# Designing a minibinder against the RelE toxin

The target is the bacterial addiction module toxin RelE.

Target sequence: MNRNISISKSADRFLSRVPRKHAAQIAKKIVALLEDPRPEDSISMKGSVFFRVDSGEYRIVYRFDNSTVFVSVIGKRNDGDVYRKAKRVE

Starting binder: QAGLSKHENEALVLLQIFIRRPRIERNRARPGSAEYKDAARRFRIFQRLLARVRRDGPDAAFFAELEAAQ

Structure prediction before any mutation:
Amino acid sequence: MNRNISISKSADRFLSRVPRKHAAQIAKKIVALLEDPRPEDSISMKGSVFFRVDSGEYRIVYRFDNSTVFVSVIGKRNDGDVYRKAKRVE
Amino acid sequence: QAGLSKHENEALVLLQIFIRRPRIERNRARPGSAEYKDAARRFRIFQRLLARVRRDGPDAAFFAELEAAQ
Repeated sequence: MNRNISISKSADRFLSRVPRKHAAQIAKKIVALLEDPRPEDSISMKGSVFFRVDSGEYRIVYRFDNSTVFVSVIGKRNDGDVYRKAKRVE
Repeated sequence: QAGLSKHENEALVLLQIFIRRPRIERNRARPGSAEYKDAARRFRIFQRLLARVRRDGPDAAFFAELEAAQ
């Protein structure tokens, strides 16, 4: 079953600002979530519907249902504020 | 989207993601500038790749062209 992607305005803006090579690496990681939204490296974020995966120095915060993966926030892995930003974006 | 192979769906989603950056860059650039022309060129390349993938699916040349257009 093929899923669609929904990318938040925040994540879209972040992707437009990082080096093009890094944006491509992040995009490939996001695409992998369409086939398997819970890969072995995903982590459930306590108290929320969100999960996270890492692509190099970047962290992707997302949620999903049967039809769609919703990318909420993309940020640097060492940014402690990524989780809080994800909750604000919904 | 139902009925697409996993390979075809992957190509379509990559294109949907990659087309956004040159679209945004074109929209922010002053018409006629070098930045505008470069972004518009890349946007048109991604549009053509998207139409081709939808028509015929991705082939070996598709992924090489995608990388070159970035």

All structures and binding effects described here come from computation, not from experiment.

## Helix 2 near the target's R20

Step 1 tries R42D in the binder's helix 2, and the result is a far poorer predicted binder. The original arginine sits near the target's R20, so an acid might seem a natural way to turn repulsion into attraction. Yet the variant cannot be placed on the target with confidence, and the starting design remains the incumbent.

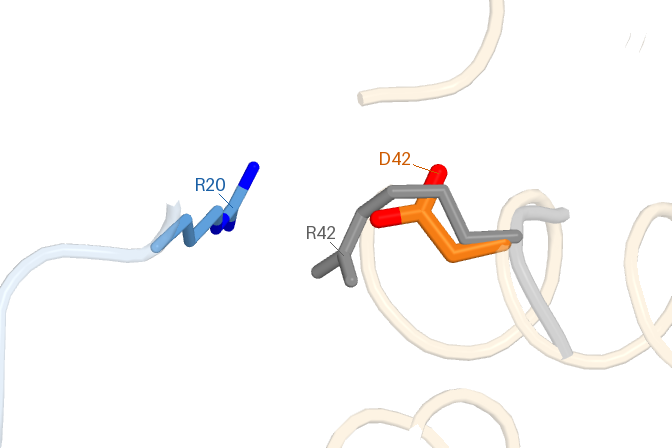
R42D near the target's R20, with the variant laid onto the earlier design's pose, the old side chain in gray, the new one in orange and target residues in blue. In every panel, a dashed line is a polar contact in that particular model; the text follows the consensus of the predictions, so the two can differ.

Step 2, R42L, also gives a far poorer predicted binder. Leucine removes the like charge without adding an opposite one, but again no reliable pose emerges. The arginine seems to supply something that outweighs any repulsion.

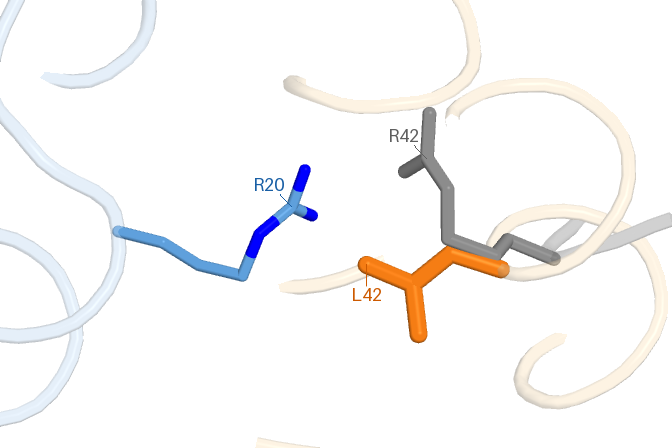
R42L beside the target's R20.

## Along helix 1

With P22A in step 3, the design is a far better predicted binder. Neither proline nor alanine makes steady contact with the target here, so the changes show up in the neighbors. The binder's R21 gains packing on the target's A23 while losing a hydrogen bond to the backbone of S16, and the binder's I24 settles against the target's D12 and S16.

Proline lacks the backbone NH that a helix uses for hydrogen bonding, so alanine probably lets this stretch take a more suitable shape. P22A is carried forward as the incumbent.

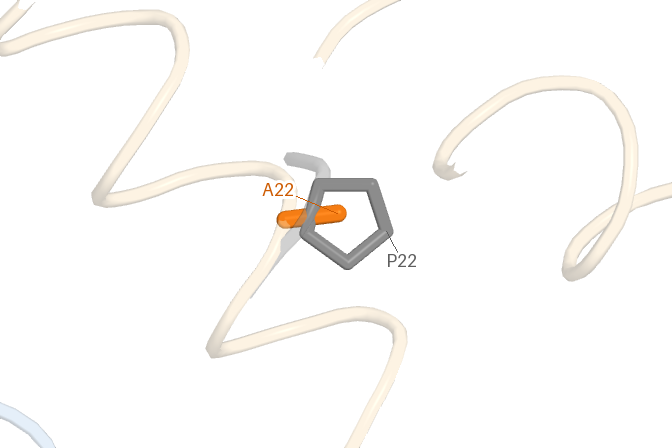
P22A, with no target residue close enough to be drawn.

Step 4 introduces V13F and yields a poorer predicted binder. Valine rests on the target's hydrophobic I5, V31 and L34. Phenylalanine gives up L34 and reaches I7, A27 and I30, but the binder's I17 loses the target's I7 and A27, and its F18 also loses A27. The ring appears to crowd out its neighbors, a cost not repaid by new contacts from the binder's I17 to the target's L15 and from its E25 to the target's R20.

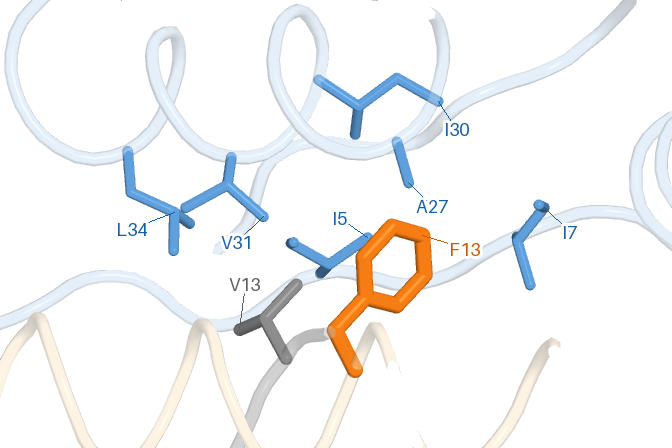
V13F among the target's I5, I7, A27, I30, V31 and L34.

## Where helix 2 meets the target

R42S, in step 5, is a far poorer predicted binder than the incumbent. In the P22A background, the binder's R42 packs against the target's R20 despite their shared charge, whereas serine only grazes it. Acidic, hydrophobic and small polar replacements have now all fared badly. Arginine's long side chain may matter for packing or for the binder's own fold, though the contacts alone do not explain losses this large.

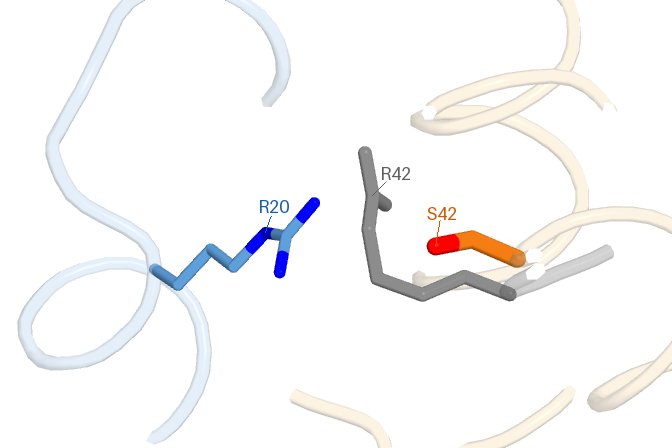
R42S next to the target's R20.

## The target-facing side of helix 1

Step 6 makes E10Y, which is a poorer predicted binder. Glutamate packs on the target's V31 and so does tyrosine. The aromatic ring finds no new partner, and the contacts offer no clear reason for the decline.

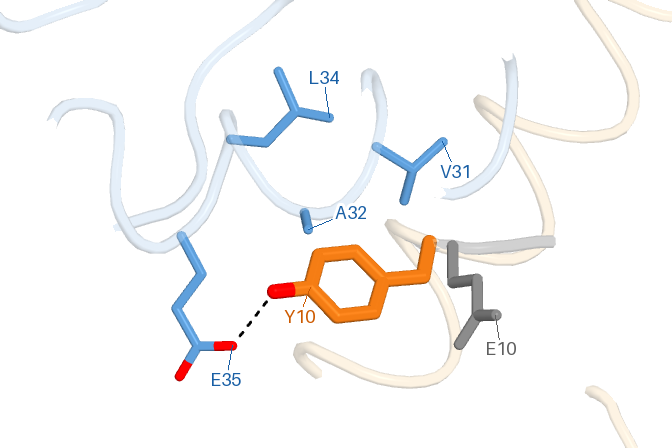
E10Y with the target's V31, A32, L34 and E35.

A poorer predicted binder also comes from Q16F in step 7. Glutamine only brushes the target's I5 and I7, and phenylalanine makes no steady contact at all. Meanwhile, the binder's F18 moves from the target's A27 to A23, and the binder's R21 loses A23. Having hydrophobic residues nearby evidently does not guarantee that a ring can pack on them.

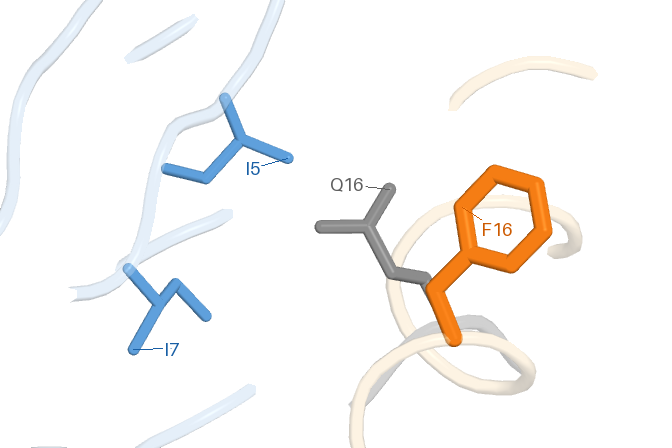
Q16F near the target's I5 and I7.

In step 8, R28Q leaves the design a poorer predicted binder. The binder's R28 hydrogen-bonds to both the side chain and the backbone of the target's S16, and packs on the target's R17 despite the like charge. The shorter glutamine keeps none of this. Farther along the helix, the binder's V13, L14 and F18 lose the target's L34, V31 and A27 respectively, which suggests that R28 helps keep the whole helix seated.

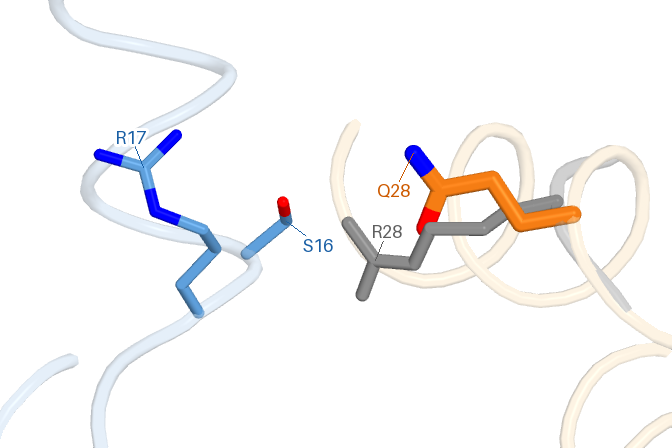
R28Q beside the target's S16 and R17.

## The hydrophobic center and its borders

Step 9 tests V13L, and this too is a poorer predicted binder. The pose shifts, with leucine lying on the target's I7, A27 and I30 instead of valine's I5, V31 and L34. The binder's N9 moves onto V31 and L34, its L14 trades V31 for A24, and its I17 again loses I7 and A27. Both larger residues tried at position 13 displace I17, so valine seems to be about the size this site accommodates.

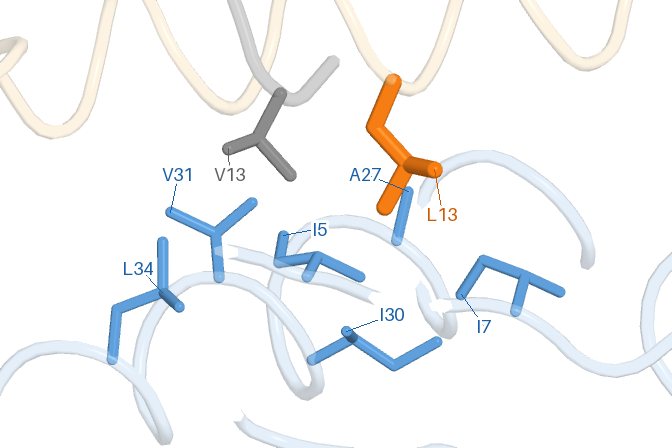
V13L among the target's I5, I7, A27, I30, V31 and L34.

The I17L substitution of step 10 produces a poorer predicted binder. Isoleucine packs on the target's I7 and A27, while leucine makes only glancing contact with D12 and L15. The two side chains have the same size but branch at different carbons, so shape is the likely difference.

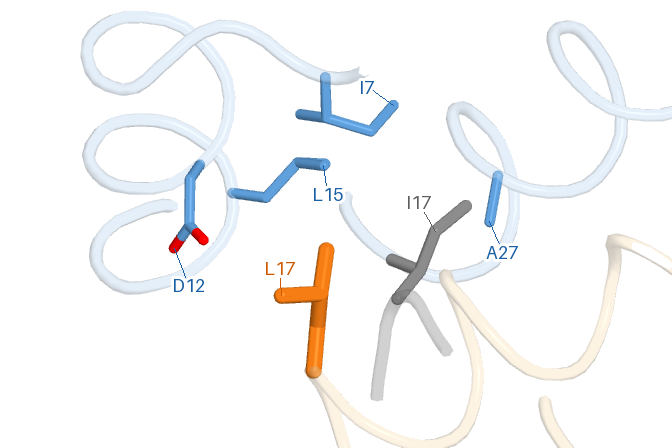
I17L with the target's I7, D12, L15 and A27.

L14A follows in step 11 and is a far poorer predicted binder. Leucine covers the target's A27 and V31, and with alanine there is no trustworthy model of the complex. A lone methyl group presumably leaves too much of this hydrophobic surface uncovered.

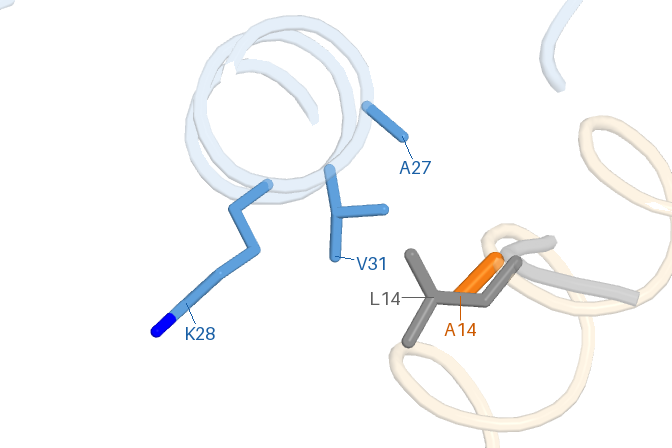
L14A facing the target's A27, K28 and V31.

Step 12 reverses a charge with R21E, giving a far poorer predicted binder. The binder's R21 hydrogen-bonds to the backbone of the target's L15 and V18 and packs on its S16, R20 and A23. The glutamate variant has no dependable pose. Although an acid could in principle pair with the target's R20, it cannot donate hydrogen bonds to backbone carbonyls, and those probably count for more than the nearby like charge.

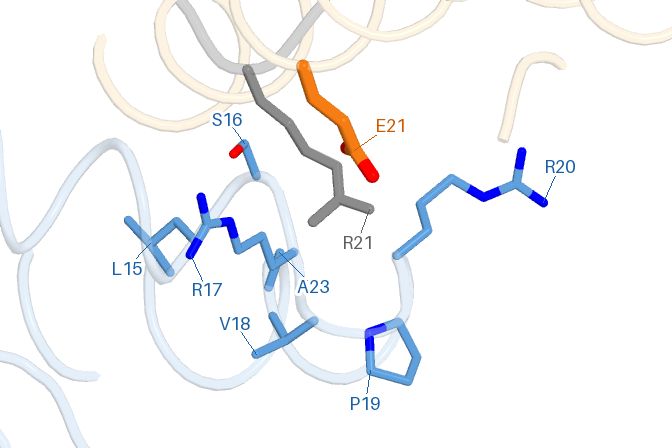
R21E near the target's L15, S16, R17, V18, P19, R20 and A23.

## The edge near the target's V31 and E35

For step 13 the substitution is E10L, and the design is a far poorer predicted binder. Where glutamate packs only on the target's V31, leucine also reaches A27 and K28, but the pose shifts. The binder's V13 loses V31 and L34, and its L14 loses V31. New packing by the binder's N9, L14 and I17, on the target's L34, A24 and L15 respectively, does not compensate. An extra hydrophobic residue here may pull the helix out of its preferred register.

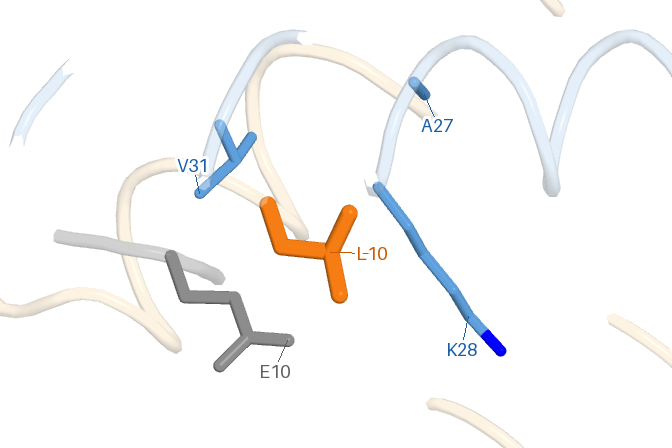
E10L with the target's A27, K28 and V31.

Step 14, E10R, makes a better predicted binder. Arginine keeps the packing on the target's V31 and adds a salt bridge to its E35. Elsewhere, the binder's R20 gains a hydrogen bond to the backbone of the target's I7, and the binder's R21 packs on the target's L15.

Taken with the tyrosine and leucine results, this suggests that the site suits a long, flexible side chain with a charged tip, preferably one that complements E35. The incumbent now carries P22A and E10R.

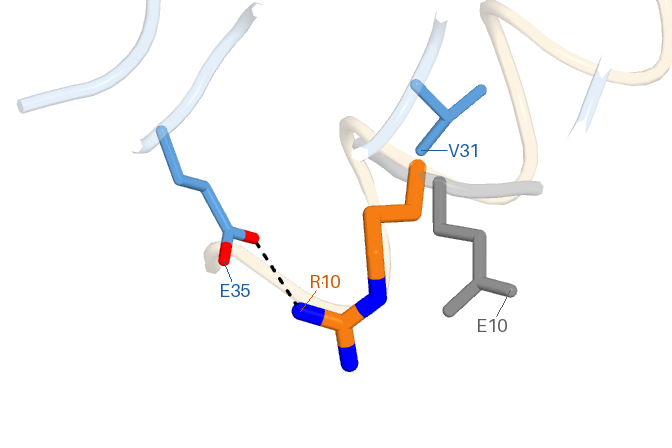
E10R beside the target's V31 and E35.

## The binder's termini and the contact with the target's S16

At the binder's C-terminus, Q70M in step 15 is a better predicted binder. Glutamine's backbone hydrogen-bonds to the target's R20, whereas methionine only skims the target's R20, A24 and K28. The benefit may therefore be indirect. The binder's E67 forms a salt bridge with the target's K28, its F18 gains A23, and its R20 packs on D12 while giving up the hydrogen bond to I7. Q70M joins the incumbent.

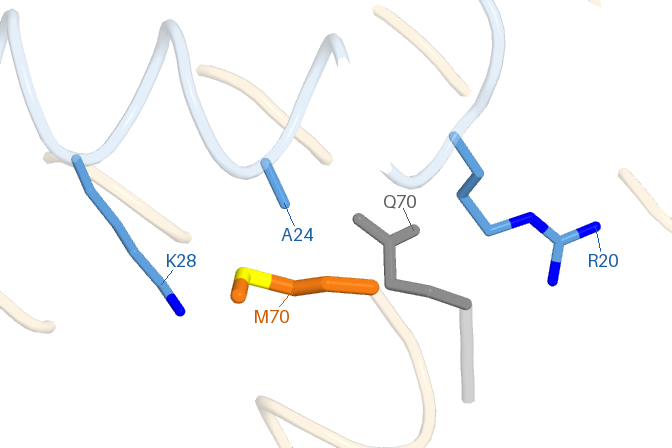
Q70M near the target's R20, A24 and K28.

Step 16 puts L4R into the N-terminal loop, and the variant is about as good a predicted binder as the incumbent. Leucine meets the target's N2 through a backbone hydrogen bond, while arginine makes only marginal contact with it. The side chain seems to matter little here, and the incumbent keeps its leucine.

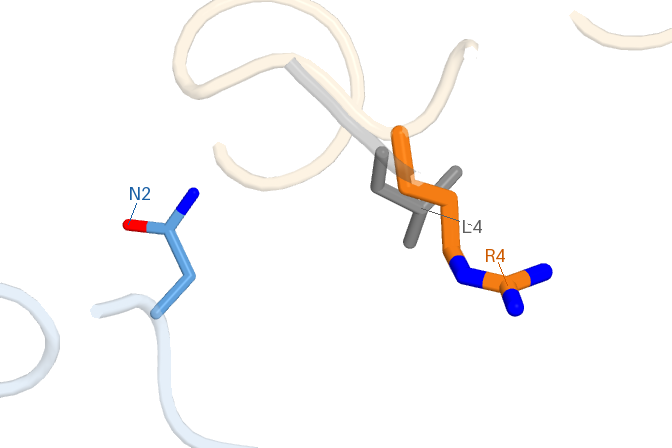
L4R next to the target's N2.

With R28F in step 17, the design is a poorer predicted binder. Phenylalanine packs on the target's R13, but gives up arginine's hydrogen bonds to S16 and its packing on R17. Glutamine loses the same contacts, so this position appears to need both reach and hydrogen-bond donors.

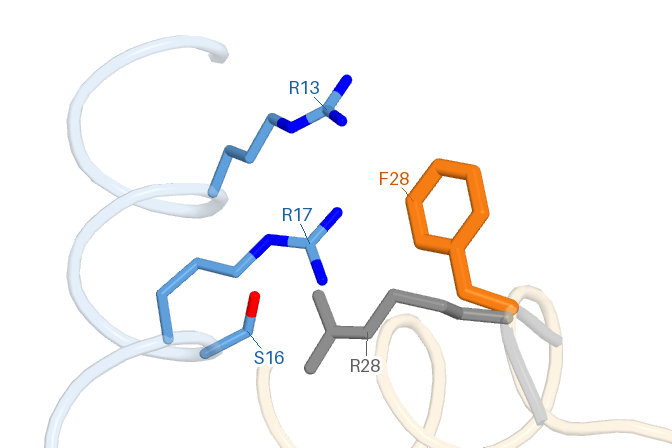
R28F with the target's R13, S16 and R17.

## What the predictions favor

The best design combines P22A, E10R and Q70M, and is a far better predicted binder than the starting one, with a confidently modelled interface.

Final binder: QAGLSKHENRALVLLQIFIRRARIERNRARPGSAEYKDAARRFRIFQRLLARVRRDGPDAAFFAELEAAM

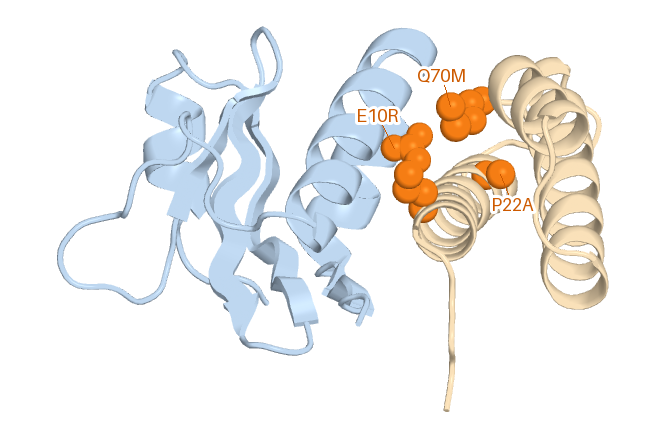
The whole final complex, with the target in pale blue, the binder in pale orange and the side chains that differ from the start as orange spheres.

The predictions favor a proline-free helix 1 with closely fitted hydrophobic residues. The binder's V13, L14, I17 and F18 together cover the target's I5, I7, A23, A24, A27, V31 and L34. Position 13 prefers a compact valine, position 14 needs more bulk than alanine, and position 17 prefers isoleucine's branching.

Around that center, they favor long polar side chains. The binder's R21 and R28 donate hydrogen bonds to the target's L15 to V18 stretch, and R42 is worth keeping in helix 2. Arginine is also preferred at position 10, although in the final model it is the binder's K6 that pairs with the target's E35. Other salt bridges join the binder's R20 to the target's D12 and the binder's E67 to the target's K28, with methionine favored nearby at position 70.

The predictions argue against enlarging position 13, placing bulky hydrophobic residues at 10, 16 or 28, and removing an arginine merely because the target has another close by.